# Editing a minibinder against a rubrerythrin domain protein

The target is a rubrerythrin diiron-binding domain-containing protein from Caldisericota.

Target sequence: MDKRQSILVEAMEIELNGIELYKSASEKTDDSQARKAFMFLSNEELKHYNTLKKIFDSISKGNGFKIELPIFEVPSFDKIFSDDFRANLKGKNFEFSAISTGMLLEKASINFYRKQKENSITEKEKELFETLEKWEEEHLRILERDYNDIKEKFWIDNKFYPF

Starting binder, 68 residues: VNEALRYVLRELREILDALARSSDPSKFAKNPAFGDDDDDDDDDDADLARRILRIAEDIAAFLERLLQ

Folding the sequences together gives this model.
């Protein structure tokens, strides 16, 4: 397995972890708005995984990067968490952990796609990875907004905040 | 970059360790379904917390390799 395929396998494993992370958060939360948002994010990670798998399979067949661009879905939500959820964050450890870990996931994916874009030889490779990078940047922006919205209150509600 | 990453991992470890501790059956044995076995129904939450932390660590290691 060559170097490009080894990195693709590693990225695919990270995307599988993302699917599990968001699906688990969807199943654990009792906030119906967050449940739908986490399931949406899990499905988006599945699309990332399938895209990487198509690239891997195409390389394995000797066809190079013969790949359709994935369809970007605009989220139907501005915020992951409802107003009721944000009013009391005591005991919401899974939900907070999911968005924190999700931010790490999206940052890793962005850097991966950016590096693959920089290493691309053809224009269609560059376009694919640029599209995927922009797609992940939208997910990161959503996660960061909610994280920044709630992080100080989460620490106050769950332990004494020293600042 | 590496400092921000370490901060997020430390934050996650604190949260998920606290969740794993709060799932301790000796601490929260309100359920009268305590039977003849000593198996702990709250271990599913503790296991999930540990799995999330492992996922976060794997992602962080991958990101560090990407950044050099």
């Amino acid at each position: 397995m060559d170097k490009r395929q080894s990195i693709l396998v590693e990225a695919m494993e990270i995307e599988l972890n993302g699917i599990e992370l968001y699906k688990s958060a969807s199943e654990k939360t009792d906030d119906s708005q967050a449940r739908k948002a986490f399931m949406f994010l899990s499905n988006e990670e599945l699309k990332h995984y399938n895209t990487l798998k198509k690239i891997f399979d195409s390389i394995s067949k000797g066809n190079g990067f013969k790949i359709e661009l994935p369809i970007f879905e605009v989220p139907s939500f501005d915020k992951i968490f409802s107003d009721d959820f944000r009013a009391n964050l005591k005991g919401k450890n899974f939900e907070f952990s999911a968005i924190s870990t999700g931010m790490l996931l999206e940052k890793a994916s962005i850097n991966f796609y950016r590096k693959q874009k920089e290493n691309s030889i053809t224009e269609k490779e560059k376009e694919l990875f640029e599209t995927l990078e922009k797609w992940e940047e939208e997910h990161l922006r959503i996660l960061e907004r909610d994280y920044n919205d709630i992080k100080e209150k989460f620490w106050i509600d769950n332990k004494f905040y020293p600042f | 970059v590496n400092e921000a990453l370490r901060y997020v991992l430390r934050e996650l470890r604190e949260i998920l360790d606290a969740l794993a501790r709060s799932s301790d059956p000796s601490k929260f044995a309100k359920n009268p379904a305590f039977g003849d076995d000593d198996d702990d129904d709250d271990d599913d939450d503790a296991d999930l917390a540990r799995r999330i932390l492992r996922i976060a660590e794997d992602i962080a290691a991958f990101l560090e390799r990407l950044l050099q």

The site is a helical surface where hydrophobic target residues, including I14, L21, F94, L104 and F112, lie among the charged E10, E20 and K28. The binder covers it with helices 1 and 3. Every structure and binding outcome here comes from prediction rather than experiment.

Each variant is compared with the parent sequence, the best design so far, and its edits are carried forward only if it improves on that parent.

## 1. R51N/I55V

On binder helix 3, R51 forms a salt bridge with target E20, and I55 rests against target N17 and E20. The variant is predicted to bind far more weakly.

No reliable bound structure emerges. Asparagine lacks arginine's charge and valine is shorter than isoleucine, so either edit could loosen the hold around E20.

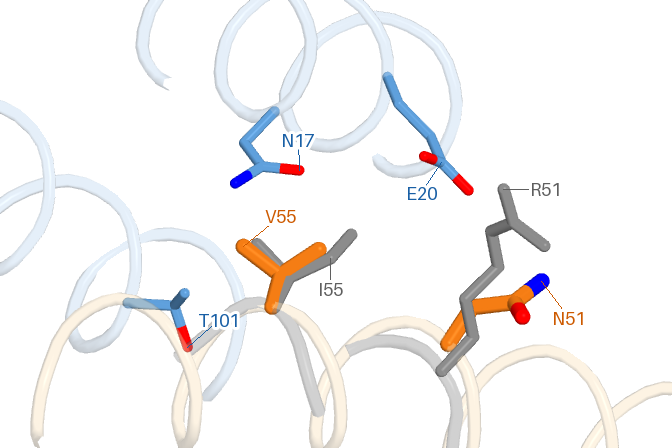
R51N/I55V near target N17, E20 and T101, with old side chains in gray, new ones in orange and target residues in blue. Each close-up shows one of several predicted models, with close polar atoms joined by dashes; the text goes by what most predictions agree on, which may be fewer bonds.

## 2. L19I/A56I

Binder L19 touches target N93 and F94, while A56 sits against target T101. Predicted binding is weaker with the two isoleucines.

The binder's placement is uncertain, leaving no new contacts to inspect. Isoleucine branches close to the backbone and may fit poorly at either position, especially in a space that held only alanine.

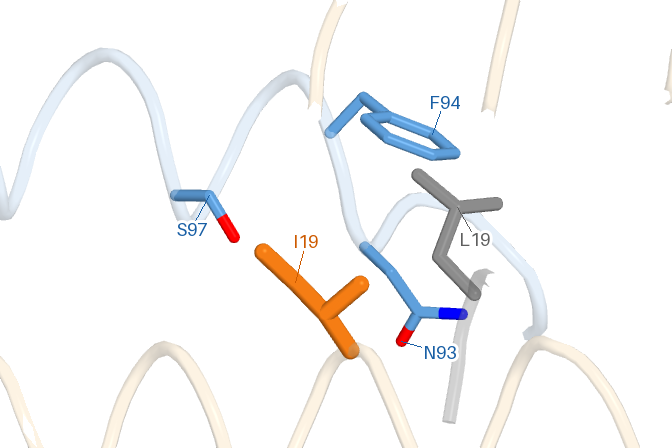
L19I beside target N93, F94 and S97.

## 3. L5A/F62M

Binder L5 grazes target L104, and F62 spreads across target E10, A11, I14 and F112. Predicted binding is essentially unchanged, so the parent sequence stays.

A5 now rests on L104, while M62 keeps only I14. Elsewhere, binder I52 gains target S97 and T101, and binder E11 loses its hydrogen bond to target W155. The gains and losses may cancel.

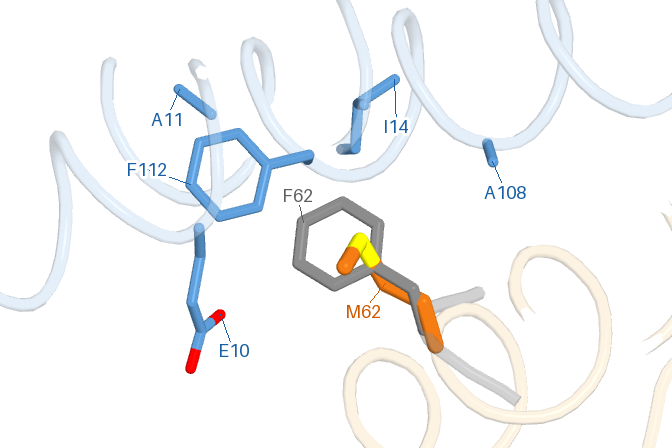
F62M among target E10, A11, I14, A108 and F112.

## 4. E14R/F62A

Binder E14 only brushes target W155, whereas F62 covers the patch around target I14 and F112. This pair is expected to bind much more weakly.

The prediction settles on no dependable arrangement. Alanine probably leaves the hydrophobic patch uncovered, although the charge reversal at binder position 14 may contribute.

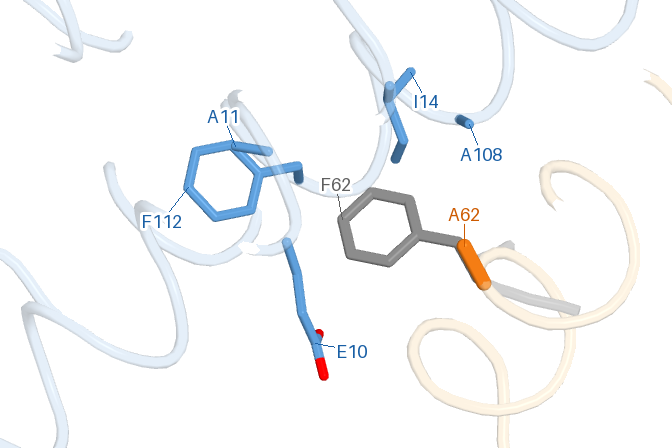
F62A with target E10, A11, I14, A108 and F112.

## 5. L48Y/A49F

Binder L48 lies against target K28 and F94, and its neighbor A49 scarcely reaches F94. The variant is predicted to bind more tightly and becomes the parent sequence.

Y48 keeps leucine's partners, adds target S24 and hydrogen-bonds to the backbone of F94. F49 meets target N93, F94 and S97. Binder R54 also gains a salt bridge to target E20, while binder E11 loses its hydrogen bonds to target Y147 and W155. Fuller packing around F94 and the tyrosine's hydrogen bond plausibly outweigh that loss, though neither edit is tested alone.

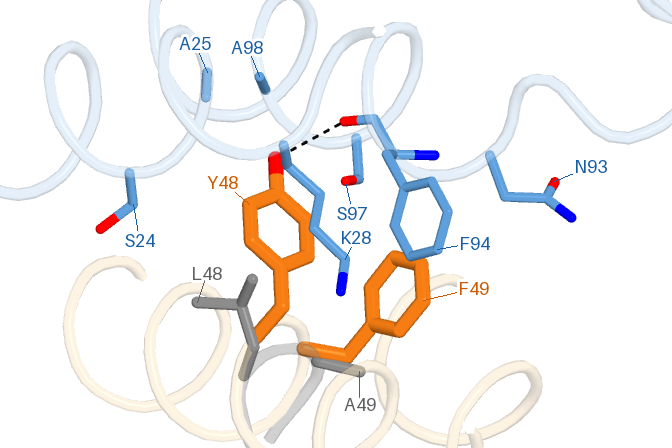
L48Y/A49F with target residues including S24, K28, N93, F94 and S97.

## 6. R54A/F62M

In the new parent sequence, R54 pairs with target E20, and F62 contacts target E10, I14, A108 and F112. The edited binder is predicted to bind more weakly.

A54 makes no lasting contact, M62 touches only I14, and binder R51 stops packing against E20. Since F62M is tolerated in variant 3, the lost salt bridge is the likelier cause, though the parent and accompanying edit differ.

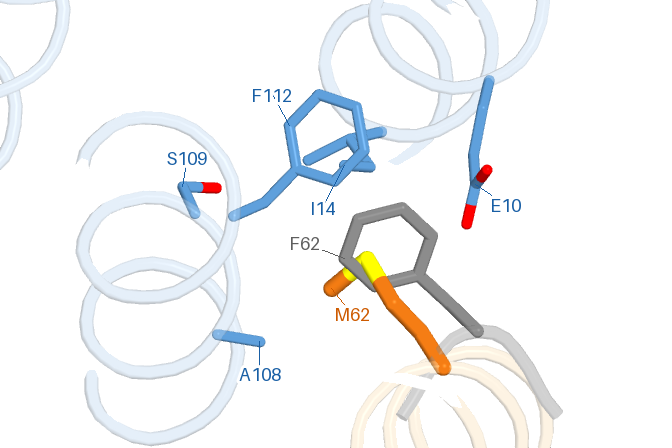
F62M near target E10, I14, A108, S109 and F112.

## 7. L12H/I55H

Binder L12 lightly touches target S97 and T101, and I55 nestles against target N17, E20 and L21. With histidine at both positions, modelled binding is far weaker.

No trustworthy complex is obtained. Polar, flat imidazole rings may be poor substitutes for aliphatic side chains, either at the interface or within the binder's own fold.

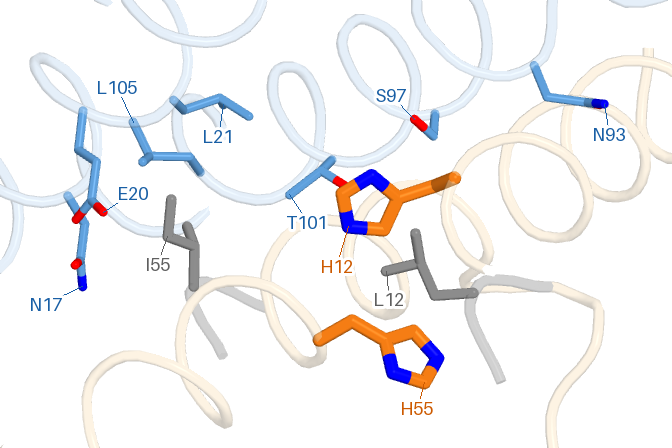
L12H/I55H laid onto the parent's pose, with target residues including N17, E20, L21, S97 and T101.

## 8. R54L/F62Y

Binder R54 offers a positive charge to target E20, while F62 lies over target I14, A108 and F112. The prediction is for much weaker binding.

Without a reliable pose, only chemistry suggests why. Leucine cannot form the salt bridge, and tyrosine may bring a hydroxyl into a largely nonpolar patch.

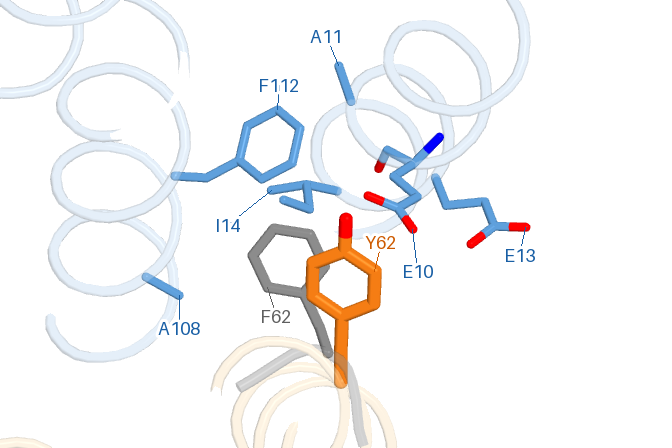
F62Y beside target E10, A11, E13, I14, A108 and F112.

## 9. R51Y/F62L

Binder R51 bridges to target E20 and hydrogen-bonds to target S24, and F62 occupies the patch by target I14. This variant is predicted to bind far more weakly.

Its bound position is unresolved. Leucine preserves hydrophobic character at 62, so losing arginine's charge and reach at 51 seems the more disruptive change.

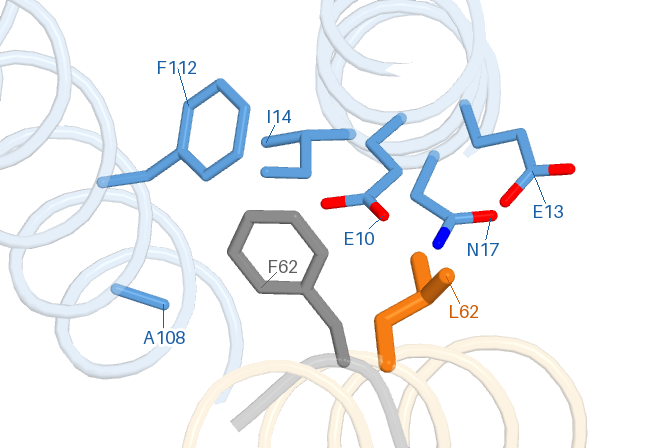
F62L with target E10, E13, I14, N17, A108 and F112.

## 10. F49A/F62E

Binder F49 contacts target N93, F94 and S97, while F62 contacts target E10, I14, A108 and F112. Computed binding weakens sharply when both rings are replaced.

The binder cannot be placed with confidence. Alanine presumably gives up packing near F94, and glutamate would put a negative charge on a hydrophobic patch beside the acidic E10.

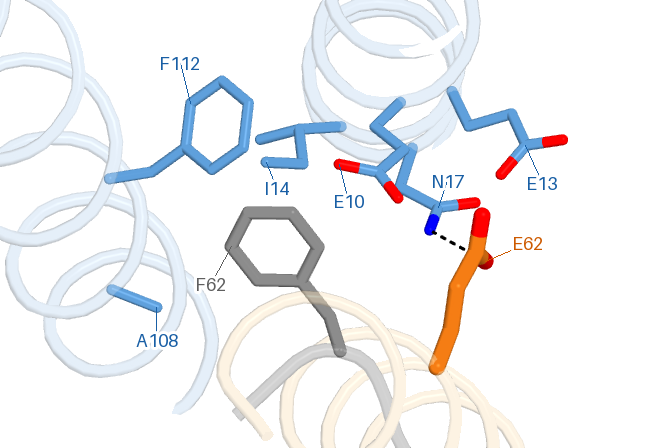
F62E near target E10, E13, I14, N17, A108 and F112.

## 11. I55F/A56R

Binder I55 fits against target N17, E20 and L21, and A56 just reaches target T101. The variant is expected to bind much more weakly.

No convincing pose results. Both replacements are larger, and crowding in the middle of helix 3 could hold it away from the target.

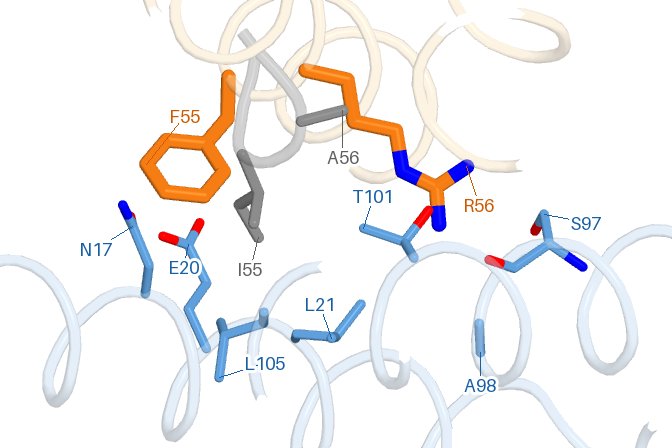
I55F/A56R laid onto the parent's pose, with target residues including N17, E20, L21, T101 and L105.

## 12. V8D/S22L

On binder helix 1, V8 touches target S100 and L104, while S22 has no consistent partner. Predicted binding is tighter, and both edits join Y48 and F49 in the parent sequence.

D8 retains L104 and forms a salt bridge with target K107, and L22 reaches target N93. Neighboring contacts shift too: binder L5 moves to target N111, L12 gains L104, and I15 trades N93 for S100. The edits may secure helix 1 near both ends, but their contributions cannot be separated.

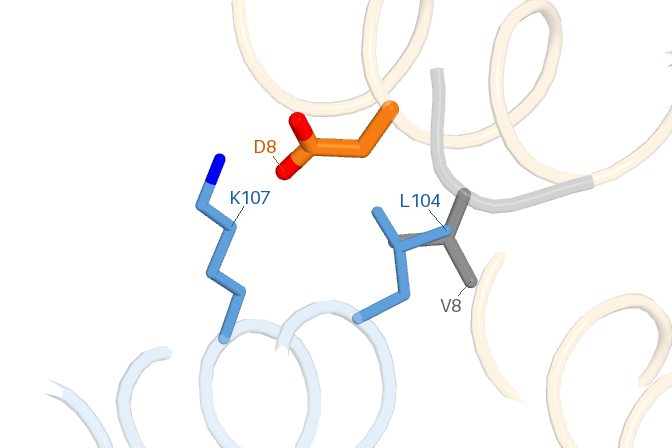
V8D by target L104 and K107, with the old binder laid onto the new pose.

## 13. D8E/F62L

Binder D8 touches target L104 and pairs with K107, and F62 still meets target E10, I14, A108 and F112. The variant is predicted to bind about as tightly as the parent sequence, which is retained.

E8 lies against L104 and K107 without the salt bridge, and L62 keeps I14 and A108. New packing of binder L19 on target F163 and binder I59 on L104 may compensate. An aromatic ring at 62 appears dispensable, which points toward R51Y as the problem in variant 9.

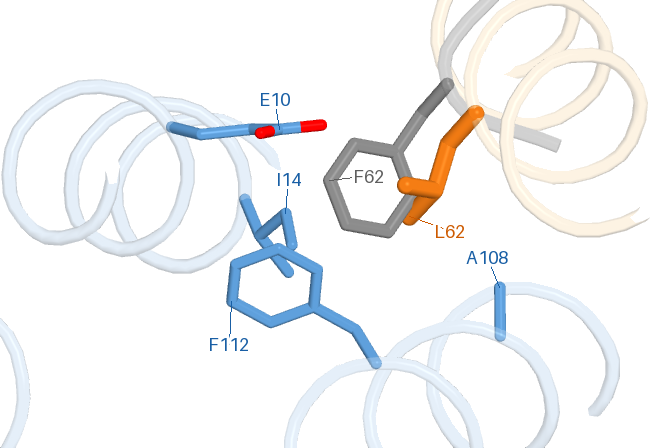
F62L among target E10, I14, A108 and F112.

## 14. D44Y/R65Y

Binder D44 makes glancing contact with target K28, and R65 forms a salt bridge with target E10. With two tyrosines, the design is predicted to bind far more weakly.

Y44 only skims target F94, Y65 hardly reaches E10, and binder D8 loses its packing on target L104. The likely cost is exchanging charges that complement the target for rings that find little to rest on.

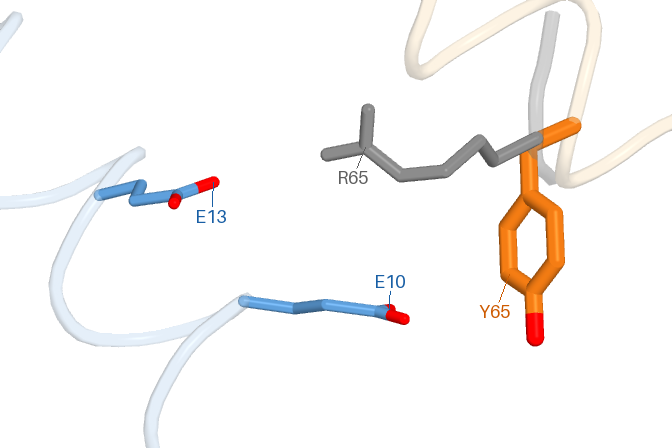
R65Y beside target E10 and E13.

## 15. L12M/L66K

Binder L12 rests on target L104, and L66 on target F112. Much weaker binding is predicted.

M12 and K66 keep those partners, and K66 even adds a salt bridge to target E10. However, binder D58 loses its hydrogen bond and packing with target N17, and binder D8 no longer packs on L104. The contacts do not fully explain so large a drop, though placing a charge beside F112 may be costly.

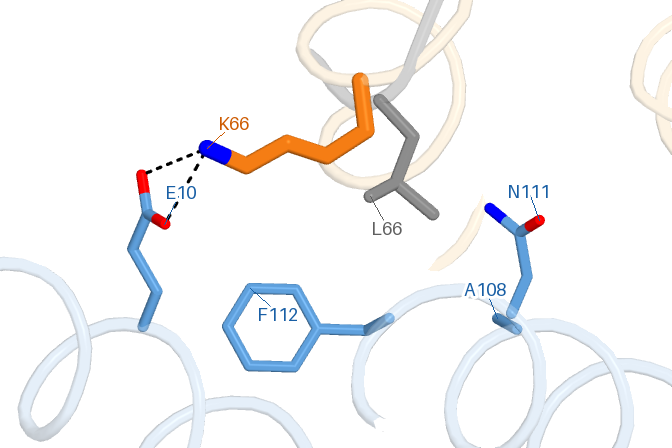
L66K with target E10, A108, N111 and F112.

## 16. I52L/F62L

Binder I52 contacts target L21 and T101, while F62 covers target E10, I14, A108 and F112. The variant is predicted to bind more tightly, and both edits are kept.

L52 holds L21 and exchanges T101 for target S97. L62 retains I14, A108 and F112. Because F62L brings no gain alongside D8E, I52L may supply the advantage, perhaps through leucine's shape or its greater preference for helices. The edits could also work together.

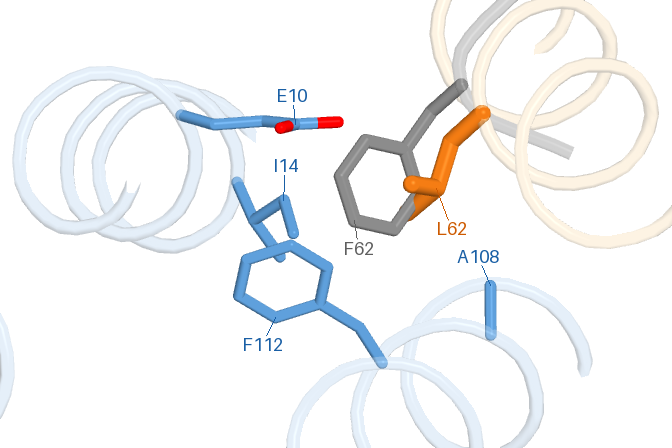
F62L against target E10, I14, A108 and F112.

## The final design and what the target wants

Variant 16 is the best overall. It carries V8D/S22L/L48Y/A49F/I52L/F62L, has a confidently modelled interface and is predicted to bind far more tightly than the starting design.

Final sequence: VNEALRYDLRELREILDALARLSDPSKFAKNPAFGDDDDDDDDDDADYFRRLLRIAEDIAALLERLLQ

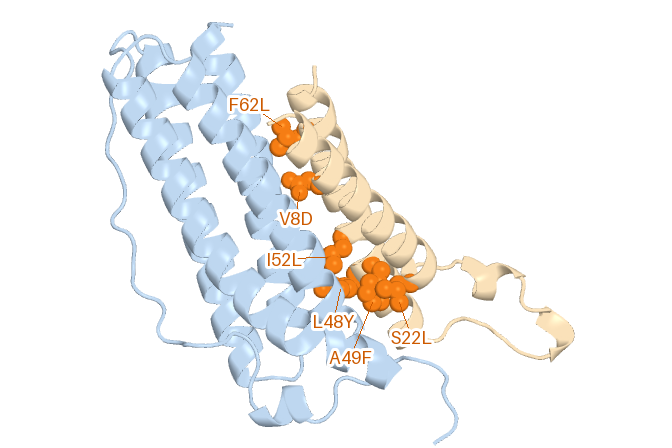
The final complex, with the target in pale blue, the binder in pale orange and side chains that differ from the start as orange spheres.

The predictions favor a binder whose helix 3 carries most of the interface. Aromatic Y48 and F49 pack around target F94, with the tyrosine also hydrogen-bonding to its backbone. Aliphatic L52 and I55 cover target L21, and I59, L62, L63 and L66 extend this hydrophobic strip over target L105, I14, A108 and F112.

Complementary polar groups are favored alongside the strip: binder R51 and R54 at target E20, R65 at E10, D45 at K28, and D58 at N17. On helix 1, the favored combination is an aspartate at 8 facing target K107 and a leucine at 22 against target N93, with binder L12 and I15 covering target L104.

Because the edits come in pairs, the warnings are less certain for any single position. The predictions argue against removing the interface arginines, crowding binder positions 55 and 56, shrinking I55 or making it polar, placing a tiny or polar side chain at 62, and charging position 66. They favor charges that meet an opposite charge while leaving the hydrophobic packing intact.